# Minibinder mutations against a Verrucomicrobiota DUF3368 domain-containing protein

Target sequence: MIVVADTSVILNLCCVQQAHLLPALFHEVWVPDQVRLEFERLSFHQPRFHGLLMPDWILIQPAAPVSAELASMPNLHAGETAALALALSGHADAVLMDEAAGRRAAQLLGVPAIGVLGVLLQARKMGLISAIKPVLQRLAVEAGFWLSPALVDSALRKCGET

Starting binder, the first baseline: MSIWEYLFGPENEGLSYEEKREKYDELREERDEIFKELVRKLKEAIERGEELTEEIIEEMGDMSDFSEEQKREIDRLIRELEQ

Here is the predicted structure of the unmutated complex.
Amino acid sequence: MIVVADTSVILNLCCVQQAHLLPALFHEVWVPDQVRLEFERLSFHQPRFHGLLMPDWILIQPAAPVSAELASMPNLHAGETAALALALSGHADAVLMDEAAGRRAAQLLGVPAIGVLGVLLQARKMGLISAIKPVLQRLAVEAGFWLSPALVDSALRKCGET
Amino acid sequence: MSIWEYLFGPENEGLSYEEKREKYDELREERDEIFKELVRKLKEAIERGEELTEEIIEEMGDMSDFSEEQKREIDRLIRELEQ
């Protein structure tokens, strides 16, 4: 499975030392150069991401053409636009994307989107981690990633962790 | 990441304060429409007696950008659905 990652998914996983799950779950992880740039600027400017480095197993790709349909979608971050363009042109299987506008755009374009919760659920299913709850707690406190506590409780029950 | 973190981050360094304020209003309106759609889907699931599926769980992304009031309403609806 080949995936194109958006900035926030990589930053959040790096922030809690779980980025290694991505190459364990996916055959290749691509980012467009715009996402590399955004990662580096956020790791420089944002205290909670300070000092994070783009993992060396990420395949940085040149910018792909942005279709008129994609360009017409409002309120996308430049990294989200670049990731969707790359996924479409490169025929990637999915995008790793958590932000609501980006996920809606992926859906409209017929590109599957996988968020951090989806990565953790799959990693647990594959035995790469024993529990998702401690990782979600660290994400909330350290990275500012937030999910409803009721949603987390439901996910834990459905995956058999509680 | 919050709308504020995005607007004062590197992608928007070329925007004036007034341009950032206008973009903030646009992004907030988009966020609020996404919130309304999510609430509608949750209320429909409650009315039909549907359970929260893995597909629905995985469709929910990072919610950190919602207001505290919006977060509480989402949490309340999910708890009601799971009862």
């Amino acid at each position: 499975m080949i995936v194109v990652a958006d900035t926030s998914v990589i930053l959040n996983l790096c922030c809690v030392q779980q980025a290694h799950l991505l190459p364990a779950l996916f055959h290749e992880v691509w980012v467009p150069d715009q996402v590399r740039l955004e990662f580096e600027r956020l790791s420089f400017h944002q205290p909670r991401f300070h000092g994070l480095l783009m993992p060396d197993w990420i395949l940085i790709q040149p910018a792909a053409p942005v279709s008129a349909e994609l360009a017409s979608m409002p309120n996308l971050h430049a990294g989200e636009t670049a990731a969707l363009a790359l996924a479409l042109s490169g025929h990637a299987d999915a995008v790793l994307m958590d932000e609501a506008a980006g996920r809606r755009a992926a859906q409209l374009l017929g590109v599957p989107a996988i968020g951090v919760l989806g990565v953790l659920l799959q990693a647990r299913k594959m035995g790469l981690i024993s529990a998702i709850k401690p990782v979600l707690q660290r994400l909330a406190v350290e990275a500012g990633f937030w999910l409803s506590p009721a949603l987390v409780d439901s996910a834990l029950r459905k995956c058999g962790e509680t | 990441m919050s709308i504020w973190e995005y607007l004062f981050g590197p992608e928007n360094e070329g925007l004036s304060y007034e341009e950032k304020r206008e973009k903030y209003d646009e992004l907030r309106e988009e966020r609020d429409e996404i919130f309304k759609e999510l609430v509608r889907k949750l209320k429909e699931a409650i009315e039909r007696g549907e359970e929260l599926t893995e597909e629905i769980i995985e469709e929910m992304g990072d919610m950190s950008d919602f207001s505290e009031e919006q977060k509480r309403e989402i949490d309340r609806l999910i708890r009601e659905l799971e009862q």

All structures and binding effects here are computed predictions, not measurements.

## Methionine 63 to tyrosine

Q: Binder loop residue Met63 lies against target Trp146, Leu147 and Ser148, sharing a backbone hydrogen bond with Trp146. Does tyrosine affect binding?

A: It seems to: predicted binding weakens. Tyr63 touches target Ala100 and Trp146 but loses the other contacts and the backbone bond, suggesting the ring fits poorly.

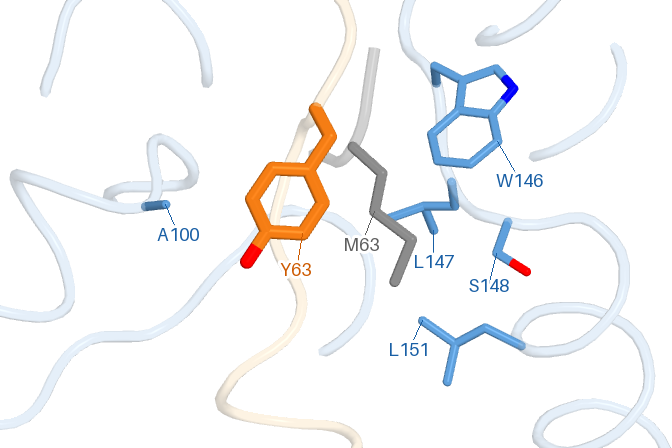
Methionine 63 (gray) to tyrosine (orange), with target Ala100 and Trp146 in blue. Dashes in these pictures mark polar contacts in a single prediction; only those that persist from model to model count as bonds in the text.

## Glutamate 82 to phenylalanine

Q: Glu82, in binder helix 4, hydrogen-bonds to target Ser154 and salt-bridges Arg157. Claim: phenylalanine beats the baseline. Agree or disagree?

A: Disagree; it is predicted to bind worse. Phe82 rests against Ser154 and the binder shifts, probably because a nonpolar ring cannot supply either bond.

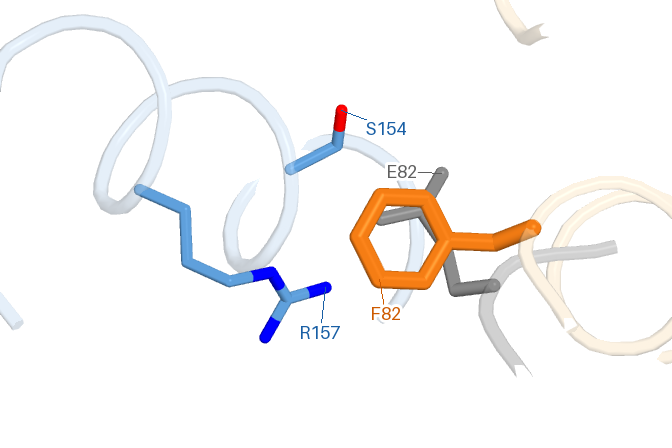
Glutamate 82 to phenylalanine, beside target Ser154 and Arg157.

## Aspartate 62 to asparagine

Q: Binder loop residue Asp62 touches target Phe145 and hydrogen-bonds to the Asp98 and Trp146 backbones. Is asparagine likely to hurt?

A: Yes, it is predicted to hurt. Asn62 keeps these contacts, so they don't explain the result, though binder Glu59 loses its backbone bond to target Arg103.

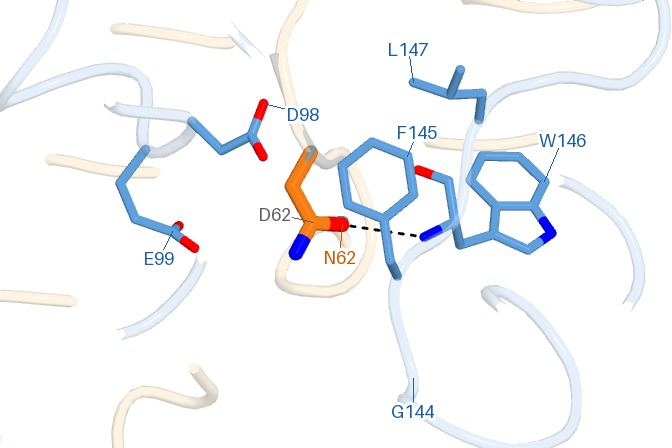
Aspartate 62 to asparagine, near target Asp98, Phe145 and Trp146.

## Methionine 63 to arginine

Q: Binder Met63 lies along the target's Trp146–Ser148 loop. Does arginine affect binding?

A: Apparently so: modelled binding weakens. Arg63 keeps the Trp146 bond and reaches target Ala100, but leaves Leu147 and Ser148, which may explain the decline.

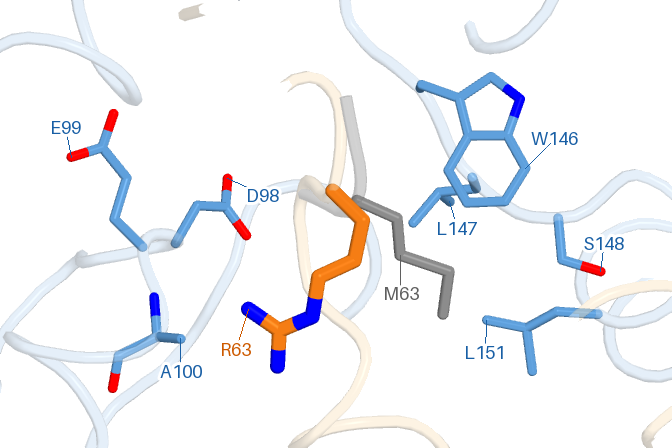
Methionine 63 to arginine, beside target Ala100 and Trp146.

## Glutamate 5 to aspartate

Q: Glu5, in binder helix 1, salt-bridges target Arg48. Claim: the aspartate variant binds better. Agree or disagree?

A: Disagree; predicted binding is about equal, so the baseline stands. Asp5 keeps the bridge, touches target Leu42 and hydrogen-bonds to Gln46. Contacts lost elsewhere may offset these gains.

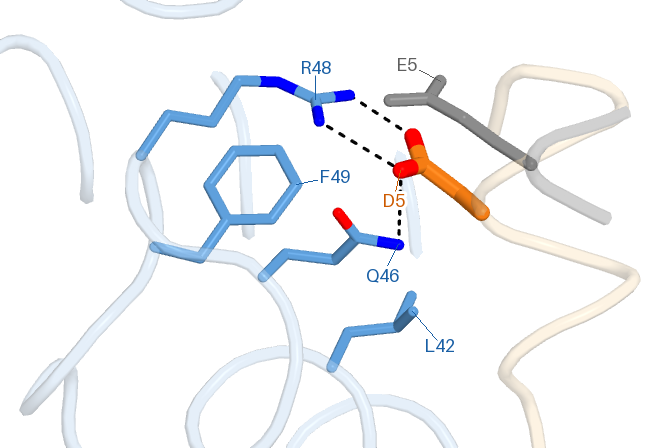
Glutamate 5 to aspartate, with target Leu42, Gln46 and Arg48.

## Methionine 60 to aspartate

Q: Met60, in binder helix 3, rests against target Leu151. Is aspartate likely to hurt?

A: Yes, predicted binding is far worse. The binder cannot be placed reliably, so its new contacts are unknown. Burying a charge against leucine is probably costly.

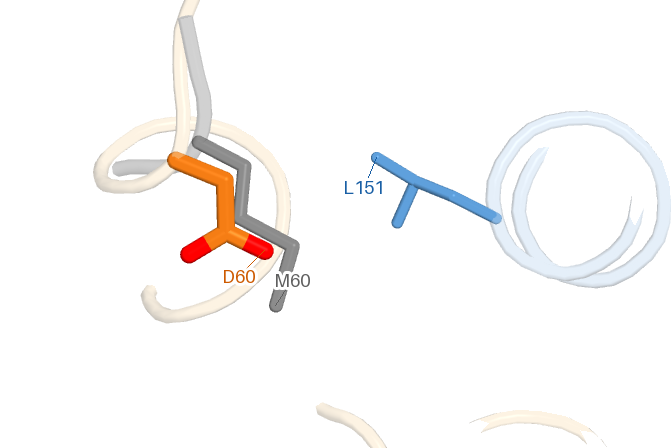
Methionine 60 to aspartate, with target Leu151.

## Methionine 63 to glutamine

Q: Binder Met63 contacts target Trp146, Leu147 and Ser148. Does glutamine affect binding?

A: It doesn't appear to in the prediction, and methionine stays. Gln63 preserves the Trp146 and Leu147 contacts and hydrogen-bonds to Ser148's backbone. Its similar length and lack of charge may let it mimic methionine.

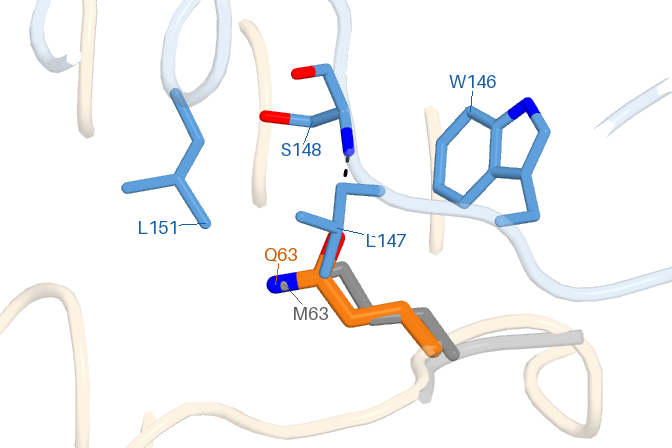
Methionine 63 to glutamine, along target Trp146–Ser148.

## Leucine 52 to threonine

Q: The backbone of binder loop residue Leu52 hydrogen-bonds to target Lys158. Claim: threonine beats the baseline. Agree or disagree?

A: Disagree; computed binding is worse. Thr52 only grazes Lys158. Branching close to the backbone may reshape the loop enough to break the bond.

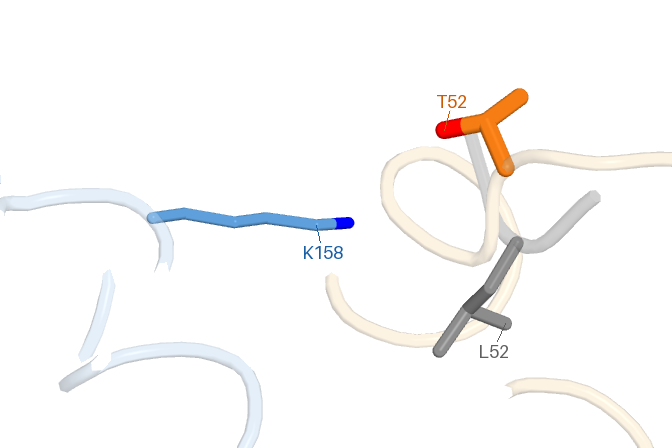
Leucine 52 to threonine, near target Lys158, with the old binder overlaid on the new pose.

## Isoleucine 34 to alanine

Q: Ile34, in binder helix 2, touches target Ala100, Ala101 and Arg104. Would alanine hurt the interaction?

A: No, predicted binding stays about the same, and the baseline is kept. Ala34 merely brushes Arg104, suggesting the lost packing contributes little.

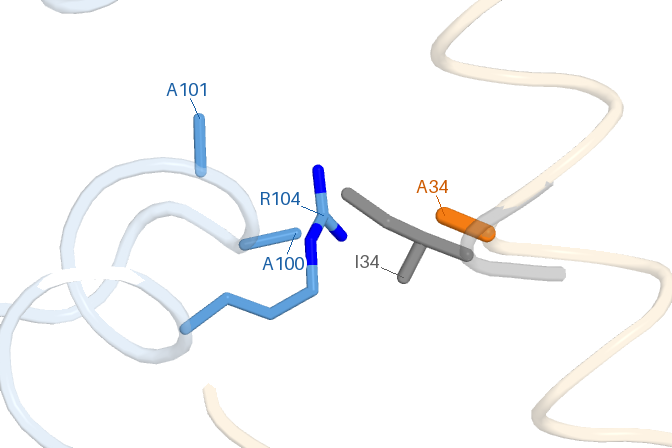
Isoleucine 34 to alanine, with target Ala100, Ala101 and Arg104.

## Arginine 79 to methionine

Q: Arg79, in binder helix 4, touches target Ala150 and salt-bridges Asp153. Does methionine affect binding?

A: It seems to: predicted binding weakens. Met79 hardly reaches Ala150 and has no charge to pair with Asp153. Either loss could matter.

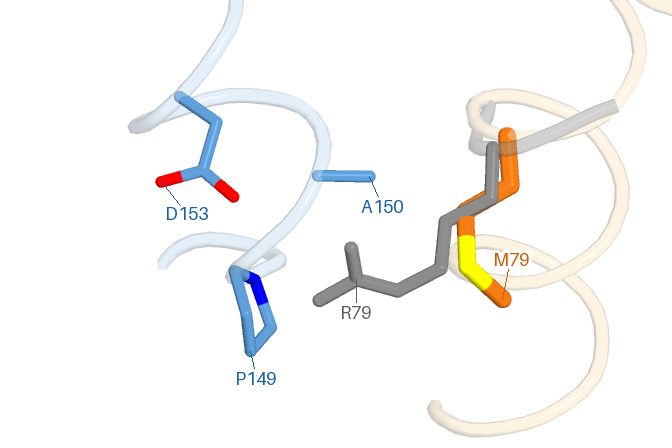
Arginine 79 to methionine, beside target Ala150 and Asp153.

## Glutamate 58 to aspartate

Q: Glu58, in binder helix 3, touches target Gly118, and its backbone hydrogen-bonds to Arg103. Claim: the aspartate variant binds better. Agree or disagree?

A: Agree, it is predicted to bind better and becomes the baseline. Asp58 adds a salt bridge to Arg103 and hydrogen bonds to the target's Gly115 and Gly118 backbones. The shorter side chain apparently positions its carboxylate well enough to outweigh repulsion from nearby target Asp98.

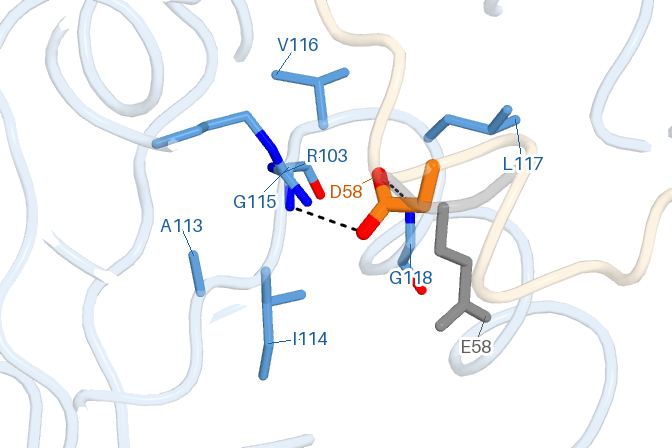
Glutamate 58 to aspartate, with target Arg103, Gly115 and Gly118.

## Aspartate 62 to asparagine, alongside Asp58

Q: Binder Asp62 still touches target Phe145 and bonds to the Asp98 and Trp146 backbones. Is asparagine likely to hurt this baseline?

A: Yes, weaker binding is predicted. Asn62 keeps Phe145 and Trp146 but loses the Asp98 bond. A decline on both baselines suggests the site prefers a carboxylate.

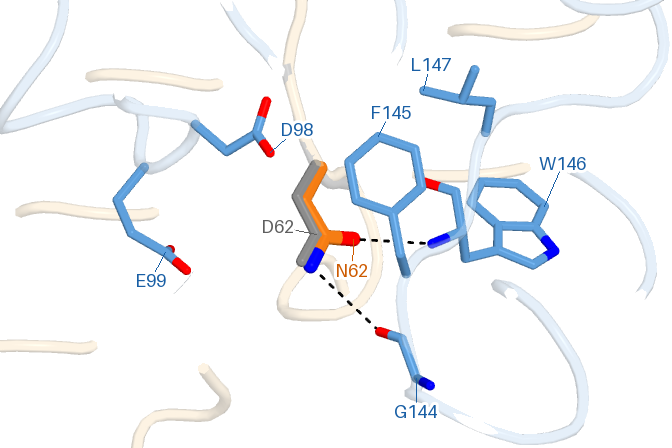
Aspartate 62 to asparagine, beside target Asp98, Phe145 and Trp146.

## Methionine 63 to leucine

Q: Binder Met63 spans target Trp146–Ser148 in this baseline too. Does leucine affect binding?

A: It seems to: modelled binding weakens. Leu63 engages only Trp146. Like tyrosine and arginine, it loses Leu147 and Ser148, which glutamine retains, so shape probably matters more than hydrophobicity.

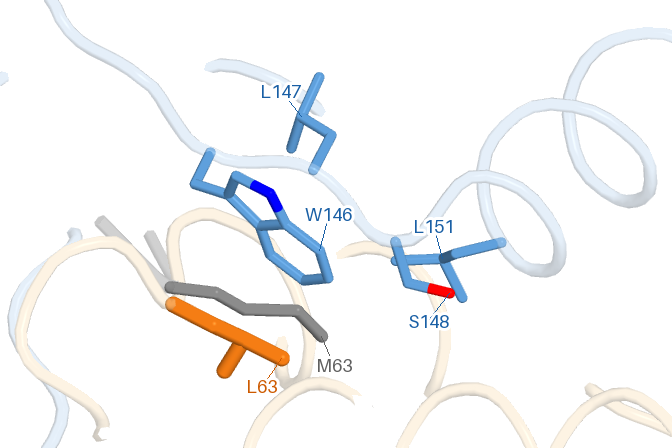
Methionine 63 to leucine, along target Trp146–Ser148.

## Isoleucine 78 to phenylalanine

Q: Ile78, in binder helix 4, sits against target Ala150 and Leu151. Claim: phenylalanine beats the baseline. Agree or disagree?

A: Disagree; it is expected to bind worse. Phe78 keeps those contacts and adds target Ser148, but binder helix 3 loses packing with target Leu121 and Ser154. The ring may crowd the interface.

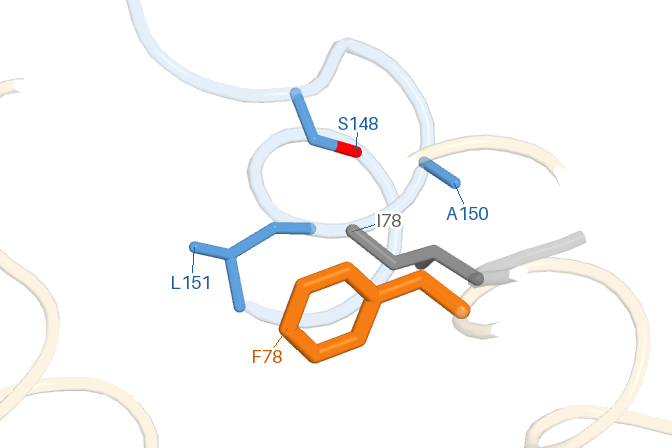
Isoleucine 78 to phenylalanine, near target Ser148, Ala150 and Leu151.

## Isoleucine 57 to methionine

Q: Ile57, in binder helix 3, touches target Leu117, Leu151, Ser154, Ala155 and Lys158. Is methionine likely to hurt?

A: No, it is predicted to help, and the mutation is kept. Met57 leaves Leu117 and retains the rest. Its flexible chain may fit better, though the contacts alone don't explain the gain.

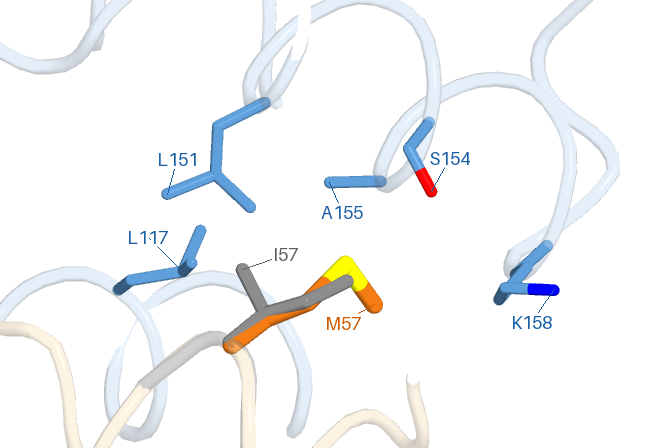
Isoleucine 57 to methionine, with target Leu117, Leu151 and Ala155.

## What this target wants

The best design combines glutamate 58 to aspartate with isoleucine 57 to methionine, and is predicted to bind far better than the start.

Final sequence: MSIWEYLFGPENEGLSYEEKREKYDELREERDEIFKELVRKLKEAIERGEELTEEIMDEMGDMSDFSEEQKREIDRLIRELEQ

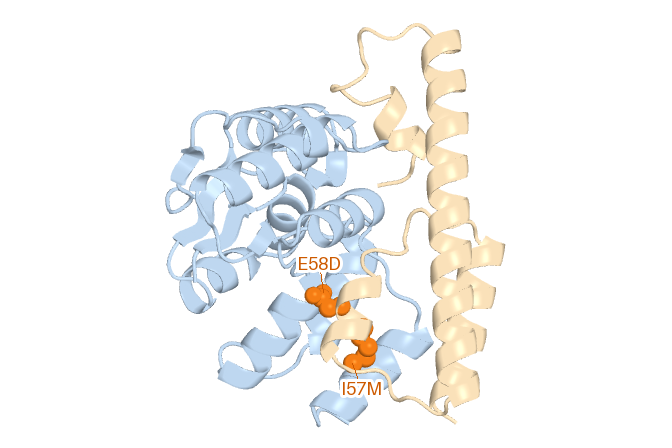
The final complex, with the target pale blue, the binder pale orange, and binder Met57 and Asp58 as orange spheres.

The predictions favor nonpolar side chains at binder positions 57, 60 and 78 around target Leu151, and a short acid at 58 facing target Arg103, Gly115 and Gly118. In the binder's loops, they favor leucine at 52, aspartate at 62, and a slender, neutral methionine or glutamine at 63. They also favor keeping binder Arg79 and Glu82, although Arg79's salt bridge is absent from the final model. Binder positions 5 and 34 tolerate the smaller residues tried.

The predictions argue against an acid at binder position 60, aromatic rings at 63, 78 or 82, arginine or leucine at 63, threonine at 52, and removing the charge at 62 or 79.